Scientist: The target is an ACB domain-containing protein from Thalassiosirophycidae: MTVTAEQFEAVAKLVGDKDTPTARESTRGEKLRLYGLYKRATVPSTDMPARPGVFKIEARSKWDAWKAEDGLSVEEARQAYVDLAKELVGKPVEDALAS

The starting binder is a nanobody, numbered sequentially along its chain: QVQLQESGGGLVQAGGSLRLSCAASGRLFSLFRMGWYRQAPGKERELVATIFSEGDTLYADSVRGRFTIARDNAKNTVYLQMNSLNPEDTAVYYCNAVFLRNGNLETVSYWGQGTQVTVSS

Co-folded model of the target and the binder:
């Protein structure tokens, strides 16, 4: 089953809302992976900027998380994003996918 | 909210050692990237060392080999061991904690009040 663009966008809106209740607190790595998958799904790889310098720590971490998903298609990135969001957020994501 | 309190600064002769501590209040310390920055008079604040939640470390070139950052998640504390100090290390040292929020990964940054380190010749 393939996640639609509309389902992906609905889930991403939930994940991005700081008030969405979550099933658990995510780790830094899980947060960065969601970011990377989102960028892979929404921004063409030709638009990826140069890697930030080593002392631009958070910007570089975000860039590395995005780069790490280069091997996925847009559709695969959407699916992986939704799967991880389901695990971290739970029922609100499940409800969004059912509608 | 996280509050950070540095200690361990002071006056030391060149070649000496100091150990800085930073006690953090609040929850989820183990998820934070912790760091030490320093600011000498008339200069911009600069990174000295950082330690990620996973334990990886990064050091400024000027301190590599002399300074060691470590964390103790059970005590909500990060340390900076400073060896082979020289007068160029004189600065106010600030503890820093960084947390990434869900979604757009907003960076939330907390700073301590700073502790003075003075290295005399």
């Amino acid at each position: 089953m393939t996640v639609t663009a509309e389902q992906f966008e609905a889930v991403a809106k939930l994940v991005g809302d700081k008030d969405t209740p979550t099933a658990r607190e995510s780790t830094r790595g899980e947060k960065l992976r969601l970011y990377g998958l989102y960028k892979r799904a929404t921004v063409p790889s030709t638009d990826m900027p140069a890697r930030p310098g080593v002392f631009k720590i958070e910007a570089r971490s975000k860039w590395d998380a995005w780069k790490a998903e280069d091997g996925l298609s847009v559709e695969e990135a959407r699916q992986a994003y939704v799967d991880l969001a389901k695990e971290l957020v739970g029922k609100p994501v499940e409800d969004a996918l059912a509608s | 909210q996280v509050q950070l309190q540095e200690s361990g600064g002071g006056l030391v002769q060149a070649g000496g050692s100091l150990r800085l501590s930073c006690a953090a209040s609040g929850r989820l310390f183990s998820l934070f990237r912790m760091g030490w920055y320093r600011q000498a008079p008339g200069k911009e604040r600069e990174l000295v060392a950082t330690i990620f939640s996973e334990g990886d470390t990064l050091y400024a070139d000027s301190v590599r080999g002399r300074f060691t950052i470590a964390r103790d998640n059970a005590k909500n504390t990060v340390y900076l061991q400073m060896n082979s100090l020289n007068p160029e290390d004189t600065a106010v040292y600030y503890c820093n904690a960084v947390f990434l929020r869900n979604g757009n990964l907003e960076t939330v940054s907390y700073w301590g009040q700073g502790t003075q380190v003075t290295v005399s010749s």

Where does it sit?

Colleague: On a largely helical surface. CDR1 meets target Glu25, CDR2 covers target Ile57, and CDR3 reaches target Lys31, Leu32 and Tyr35. All structures and outcomes here are computed predictions, with no binding measured.

Scientist: Binder asparagine 102 to leucine changes a CDR3 residue that hydrogen-bonds to target Ser26. Is binding weaker or stronger?

Colleague: Much stronger, most likely, making this the reference that later mutations build on. Leu102 packs against target Val15 and Lys31, suggesting that burying nonpolar surface outweighs the hydrogen bond.

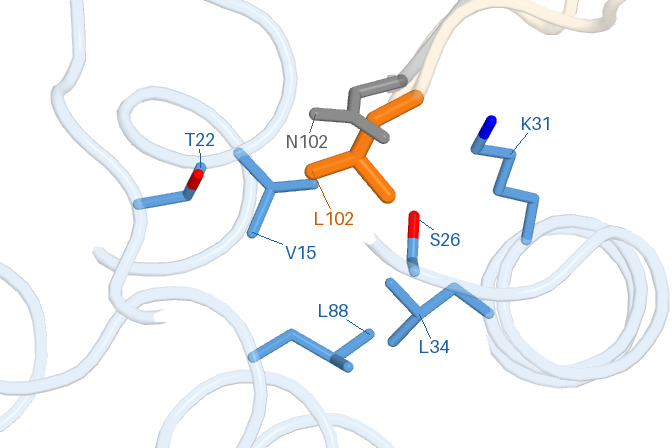
Asparagine 102 (gray) to leucine (orange), with target residues including Val15, Ser26 and Lys31 in blue. The close-ups each come from a single predicted structure, whose polar contacts are dashed; the text goes by what most predictions agree on, which may be fewer bonds.

Scientist: Next come phenylalanine 29 to serine, leucine 58 to isoleucine and leucine 105 to alanine, one per CDR. Phe29 has no stable contact, Leu58 meets target Ile57, and Leu105 meets target Lys31, Leu32, Tyr35 and Lys62. What happens to affinity?

Colleague: Predicted affinity rises, and this becomes the reference. Ser29 grazes target residues 25–28, Ile58 adds target Phe55, and Ala105 retains target Tyr35 and Lys62. Binder Arg27 gains a salt bridge to target Glu25. No mutation can be credited alone.

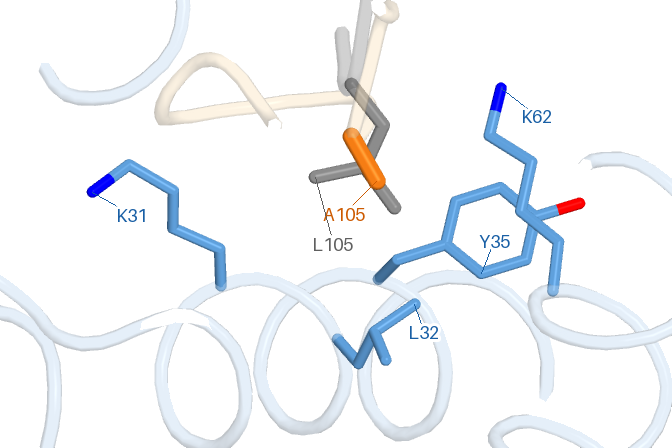
Leucine 105 to alanine, beside target Tyr35 and Lys62.

Scientist: Take serine 29 to arginine, glutamate 54 to histidine and leucine 102 to valine. Ser29 grazes the target, Glu54 in CDR2 pairs with target Arg28, and Leu102 contacts target Val15, Lys31 and Leu34. Does this design outperform the reference?

Colleague: No, it is predicted to underperform badly. It has no reliable placement on the target, so contacts cannot explain why.

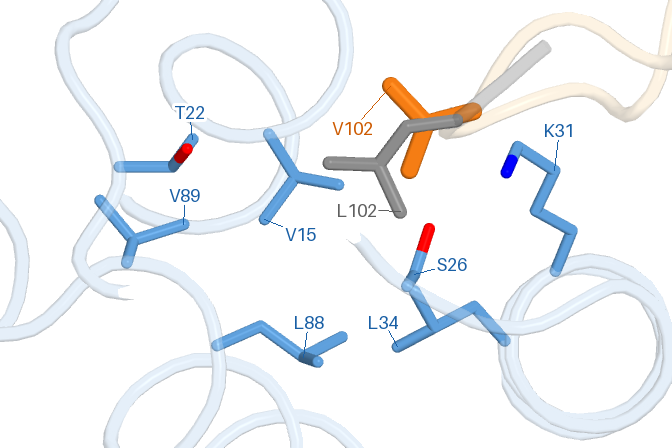
Leucine 102 to valine, near target Val15 and Leu34.

Scientist: How would arginine 33 to lysine, tyrosine 59 to tryptophan and leucine 102 to proline change engagement? Arg33 meets target Ile57 and Glu58, Tyr59 skims target Phe55, and Leu102 covers the target's Val15 patch.

Colleague: Modelled engagement weakens sharply, leaving no trustworthy arrangement. Proline might distort CDR3, but its effect is not isolated.

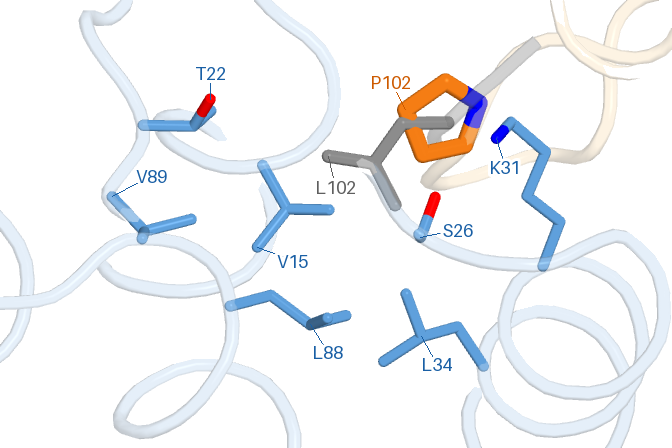
Leucine 102 to proline, near target Val15 and Leu34.

Scientist: Leucine 102 to glycine alone, at that same patch: keep or toss?

Colleague: Toss; predicted binding worsens. Gly102 only brushes target Lys31, and the missing side-chain packing probably accounts for the loss.

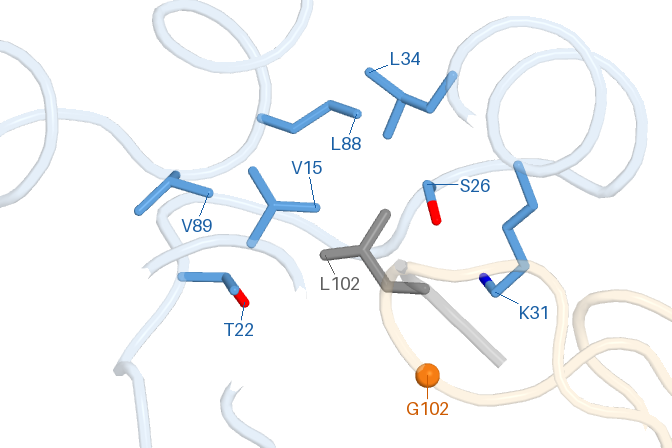
Leucine 102 to glycine, near target Val15 and Lys31.

Scientist: Within CDR3, are leucine 100 to lysine, leucine 102 to phenylalanine and glycine 103 to leucine beneficial? Alongside Leu102's patch, Leu100 contacts target Arg28, Lys31 and Leu32, while Gly103 skims target Val15, Gly16 and Tyr35.

Colleague: No, together they are predicted to be very detrimental, with no dependable placement. Charge repulsion at Lys100 or crowding are only possibilities.

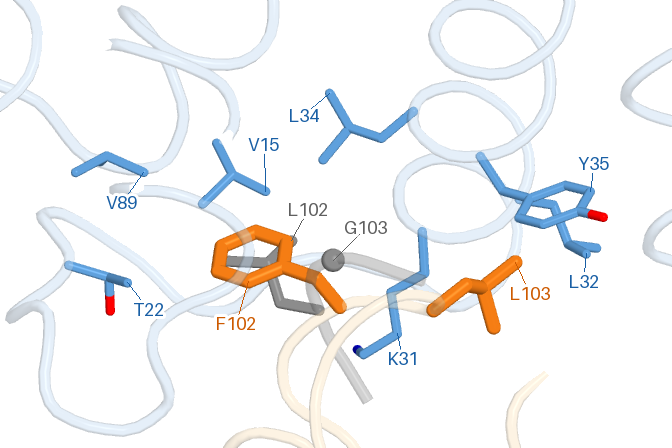
Leucine 102 to phenylalanine and glycine 103 to leucine, near target Val15 and Tyr35.

Scientist: Would leucine 102 to serine, facing target Val15, Lys31 and Leu34, bind weaker or stronger?

Colleague: Much weaker, the prediction says. Ser102 just grazes target Val15, Ser26 and Lys31, and seems too small and polar for this patch.

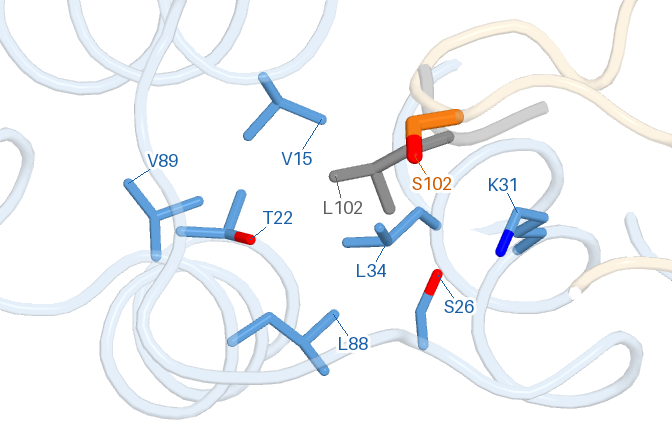
Leucine 102 to serine, near target Val15, Ser26 and Lys31.

Scientist: In CDR1, Leu31 lightly touches target Arg28. Describe the affinity change from leucine 31 to glutamate.

Colleague: Predicted affinity rises, giving a new reference. Glu31 lies near the like-charged target Glu25, which does not explain a gain. The benefit may be indirect: binder Ser30 and Leu100 gain backbone hydrogen bonds to target Arg28 and Lys31 respectively, although binder Phe32 loses its packing.

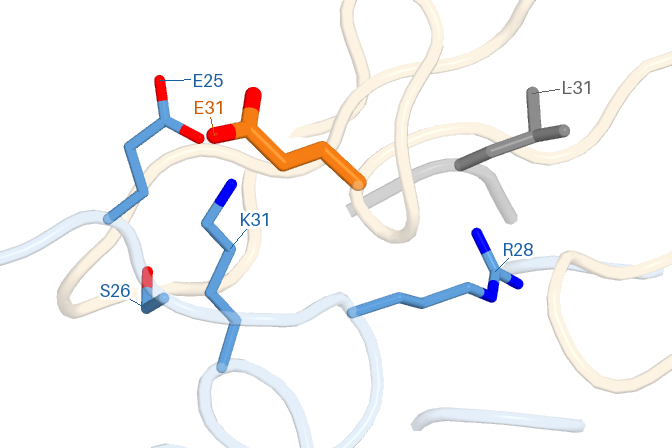
Leucine 31 to glutamate, near target Glu25 and Arg28.

Scientist: Tyr59 in CDR2 skims target Phe55. Does tyrosine 59 to methionine outperform the reference?

Colleague: No, they are predicted to perform about alike, so the reference stays. Met59 also skims Phe55, suggesting a peripheral position.

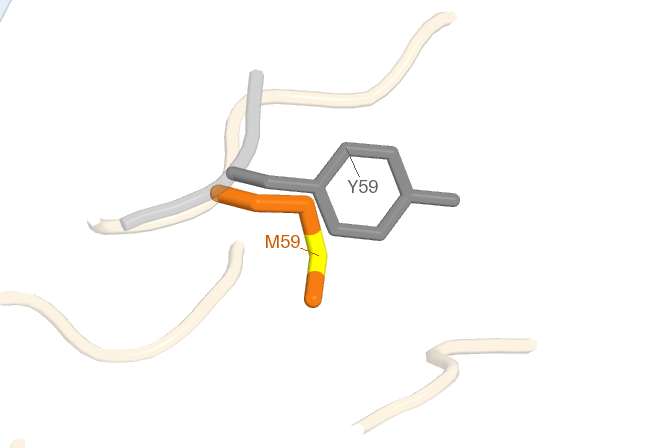
Tyrosine 59 to methionine, with no target residue close enough to draw.

Scientist: Ala105 rests against target Tyr35 and Lys62, with a backbone hydrogen bond to the latter. How would alanine 105 to proline change engagement?

Colleague: It greatly weakens modelled engagement. Those contacts persist, so they offer no explanation. Binder Ser30 loses its backbone bond, but that also happens harmlessly with Met59. Proline may strain the loop.

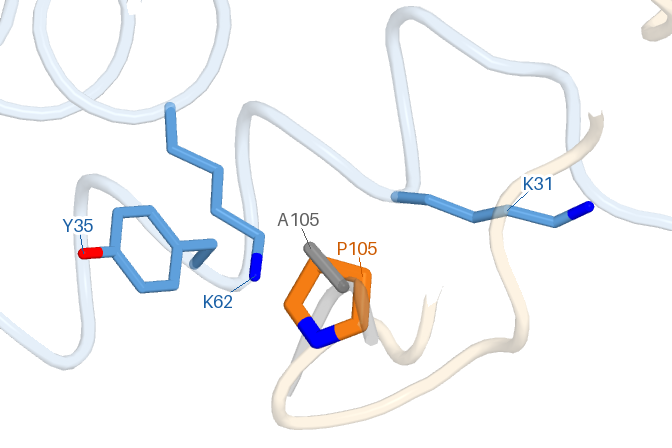
Alanine 105 to proline, beside target Tyr35 and Lys62.

Scientist: Consider serine 29 to threonine, arginine 33 to isoleucine and phenylalanine 52 to alanine. Ser29 now lacks a stable contact, Arg33 meets target Ile57 and Glu58, and Phe52 lies against target Arg28 and Ile57. Keep or toss?

Colleague: Toss; predicted binding worsens greatly. Thr29 brushes target Glu25, Ile33 meets target Arg28, and Ala52 has no lasting contact. Losing the Glu58 salt bridge and Ile57 packing plausibly hurts, though the effects cannot be separated.

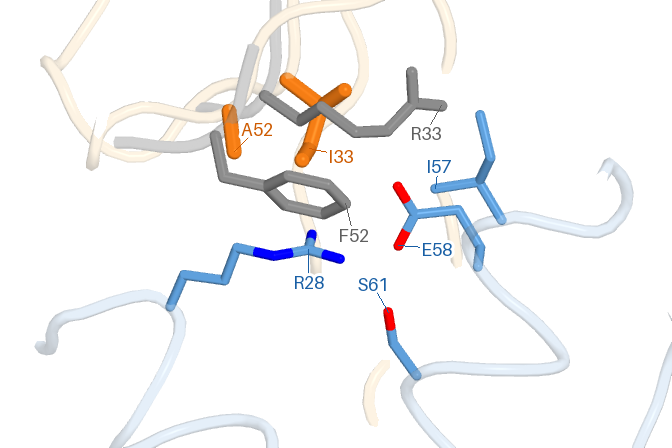
Arginine 33 to isoleucine and phenylalanine 52 to alanine, near target Arg28, Ile57 and Glu58.

Scientist: Are arginine 27 to threonine, isoleucine 58 to valine and phenylalanine 99 to glutamate beneficial? Arg27 pairs with target Glu25, Ile58 grazes target Val54, Phe55 and Ile57, and Phe99 brushes target Lys31.

Colleague: No, they are predicted to be roughly inconsequential, and the reference stands. Thr27 and Glu99 lose contact, while Val58 packs against target Phe55 and Ile57. The salt bridge may be dispensable, or its loss offset.

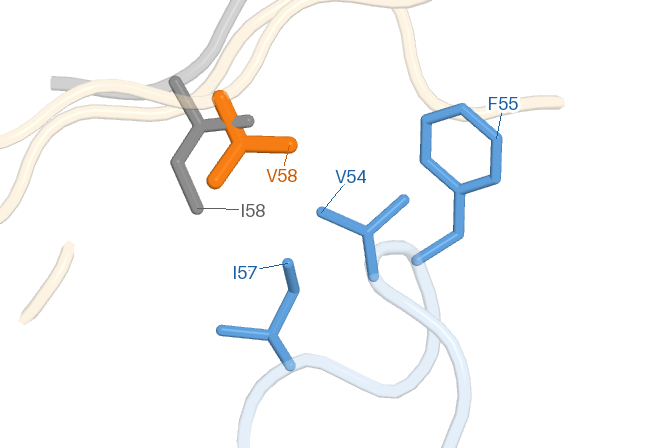
Isoleucine 58 to valine, near target Val54, Phe55 and Ile57.

Scientist: Now glutamate 54 to aspartate, arginine 101 to leucine and leucine 102 to glycine. Glu54 currently has no stable partner, Arg101 skims target Lys31, and Leu102 contacts target Val15 and Leu34. Weaker or stronger?

Colleague: Much weaker is the expectation. Asp54 remains unpaired, and Leu101 and Gly102 merely brush target Lys31. Lost leucine packing probably contributes, as with glycine alone.

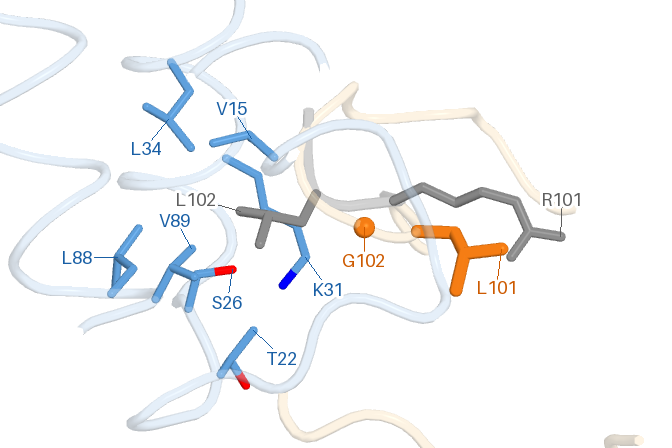
Arginine 101 to leucine and leucine 102 to glycine, near target Val15, Lys31 and Leu34.

Scientist: What happens to affinity with glutamate 31 to leucine, threonine 50 to glycine and phenylalanine 99 to tyrosine? The old residues lie near target Glu25, Ile57 and Lys31 respectively.

Colleague: Predicted affinity falls steeply, and the binder's placement is uncertain. Undoing the helpful Glu31 may be part of the cause.

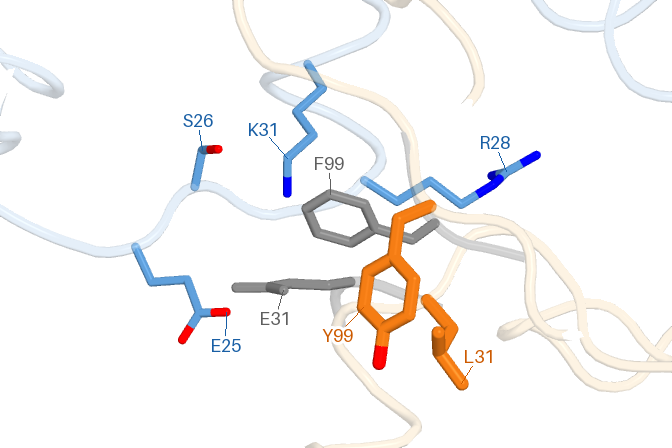
Glutamate 31 to leucine and phenylalanine 99 to tyrosine, near target Glu25 and Lys31.

Scientist: Leu102 covers target Val15 and Leu34. With binder Glu31 present, does leucine 102 to serine outperform the reference?

Colleague: No, it again underperforms badly in the prediction. Serine only skims target Val15, Ser26 and Lys31, supporting a need for nonpolar bulk.

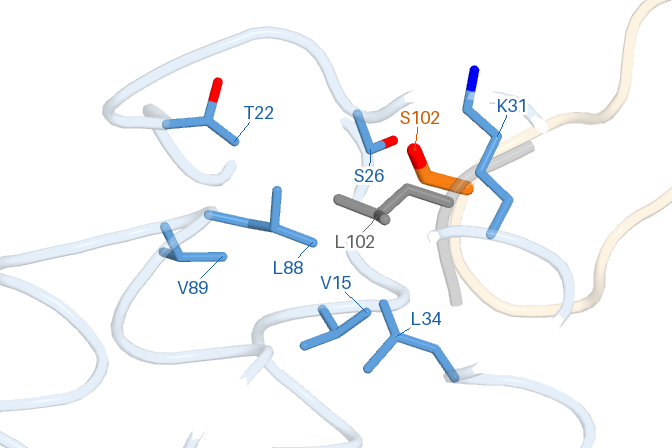
Leucine 102 to serine, near target Val15 and Leu34.

Scientist: How would leucine 100 to aspartate, leucine 102 to isoleucine and asparagine 104 to valine change engagement? Leu100 contacts target Arg28, Lys31 and Leu32, Leu102 covers its usual patch, and Asn104 grazes target Tyr35 and Lys62.

Colleague: Computed engagement weakens greatly, with no reliable structure to interpret. Burying aspartate's charge could be costly, but that is conjecture.

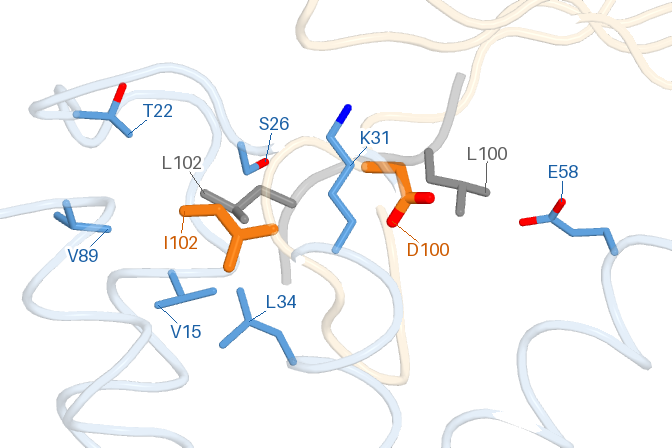
Leucine 100 to aspartate and leucine 102 to isoleucine, near target Val15, Lys31 and Leu34.

Scientist: Which design comes out best overall?

Colleague: The one carrying Ser29, Glu31, Ile58, Leu102 and Ala105, predicted to bind far better than the start: QVQLQESGGGLVQAGGSLRLSCAASGRLSSEFRMGWYRQAPGKERELVATIFSEGDTIYADSVRGRFTIARDNAKNTVYLQMNSLNPEDTAVYYCNAVFLRLGNAETVSYWGQGTQVTVSS

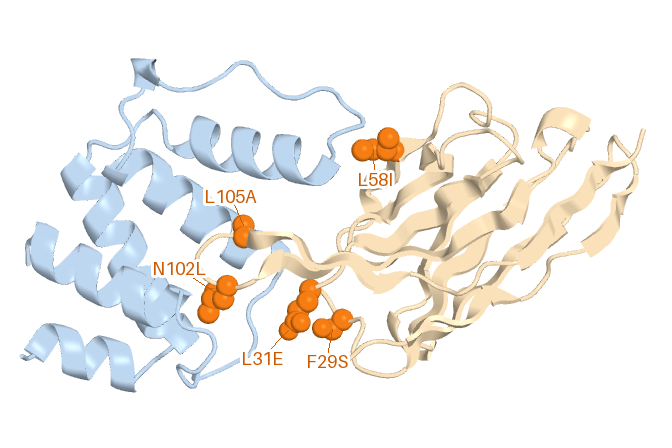
The final complex, with the target pale blue, the binder pale orange and mutated side chains as orange spheres.

Scientist: What does this target want from a binder?

Colleague: Above all, the predictions favor leucine at binder position 102, against target Val15 and Leu34. Other nonpolar residues there appear only in combinations, all unfavorable, so their own merits remain open. Nearby, nonpolar Leu100 covers target Arg28 and Leu32, and small Ala105 fits against target Tyr35 and Lys62.

They also favor positive Arg33 opposite target Glu58 and aromatic Phe52 against target Arg28 and Ile57, though neither is mutated alone. Binder Glu31 helps, perhaps indirectly, while positions 27, 58 and 59 look more tolerant. They argue against glycine or small polar residues at 102, and against proline at 105.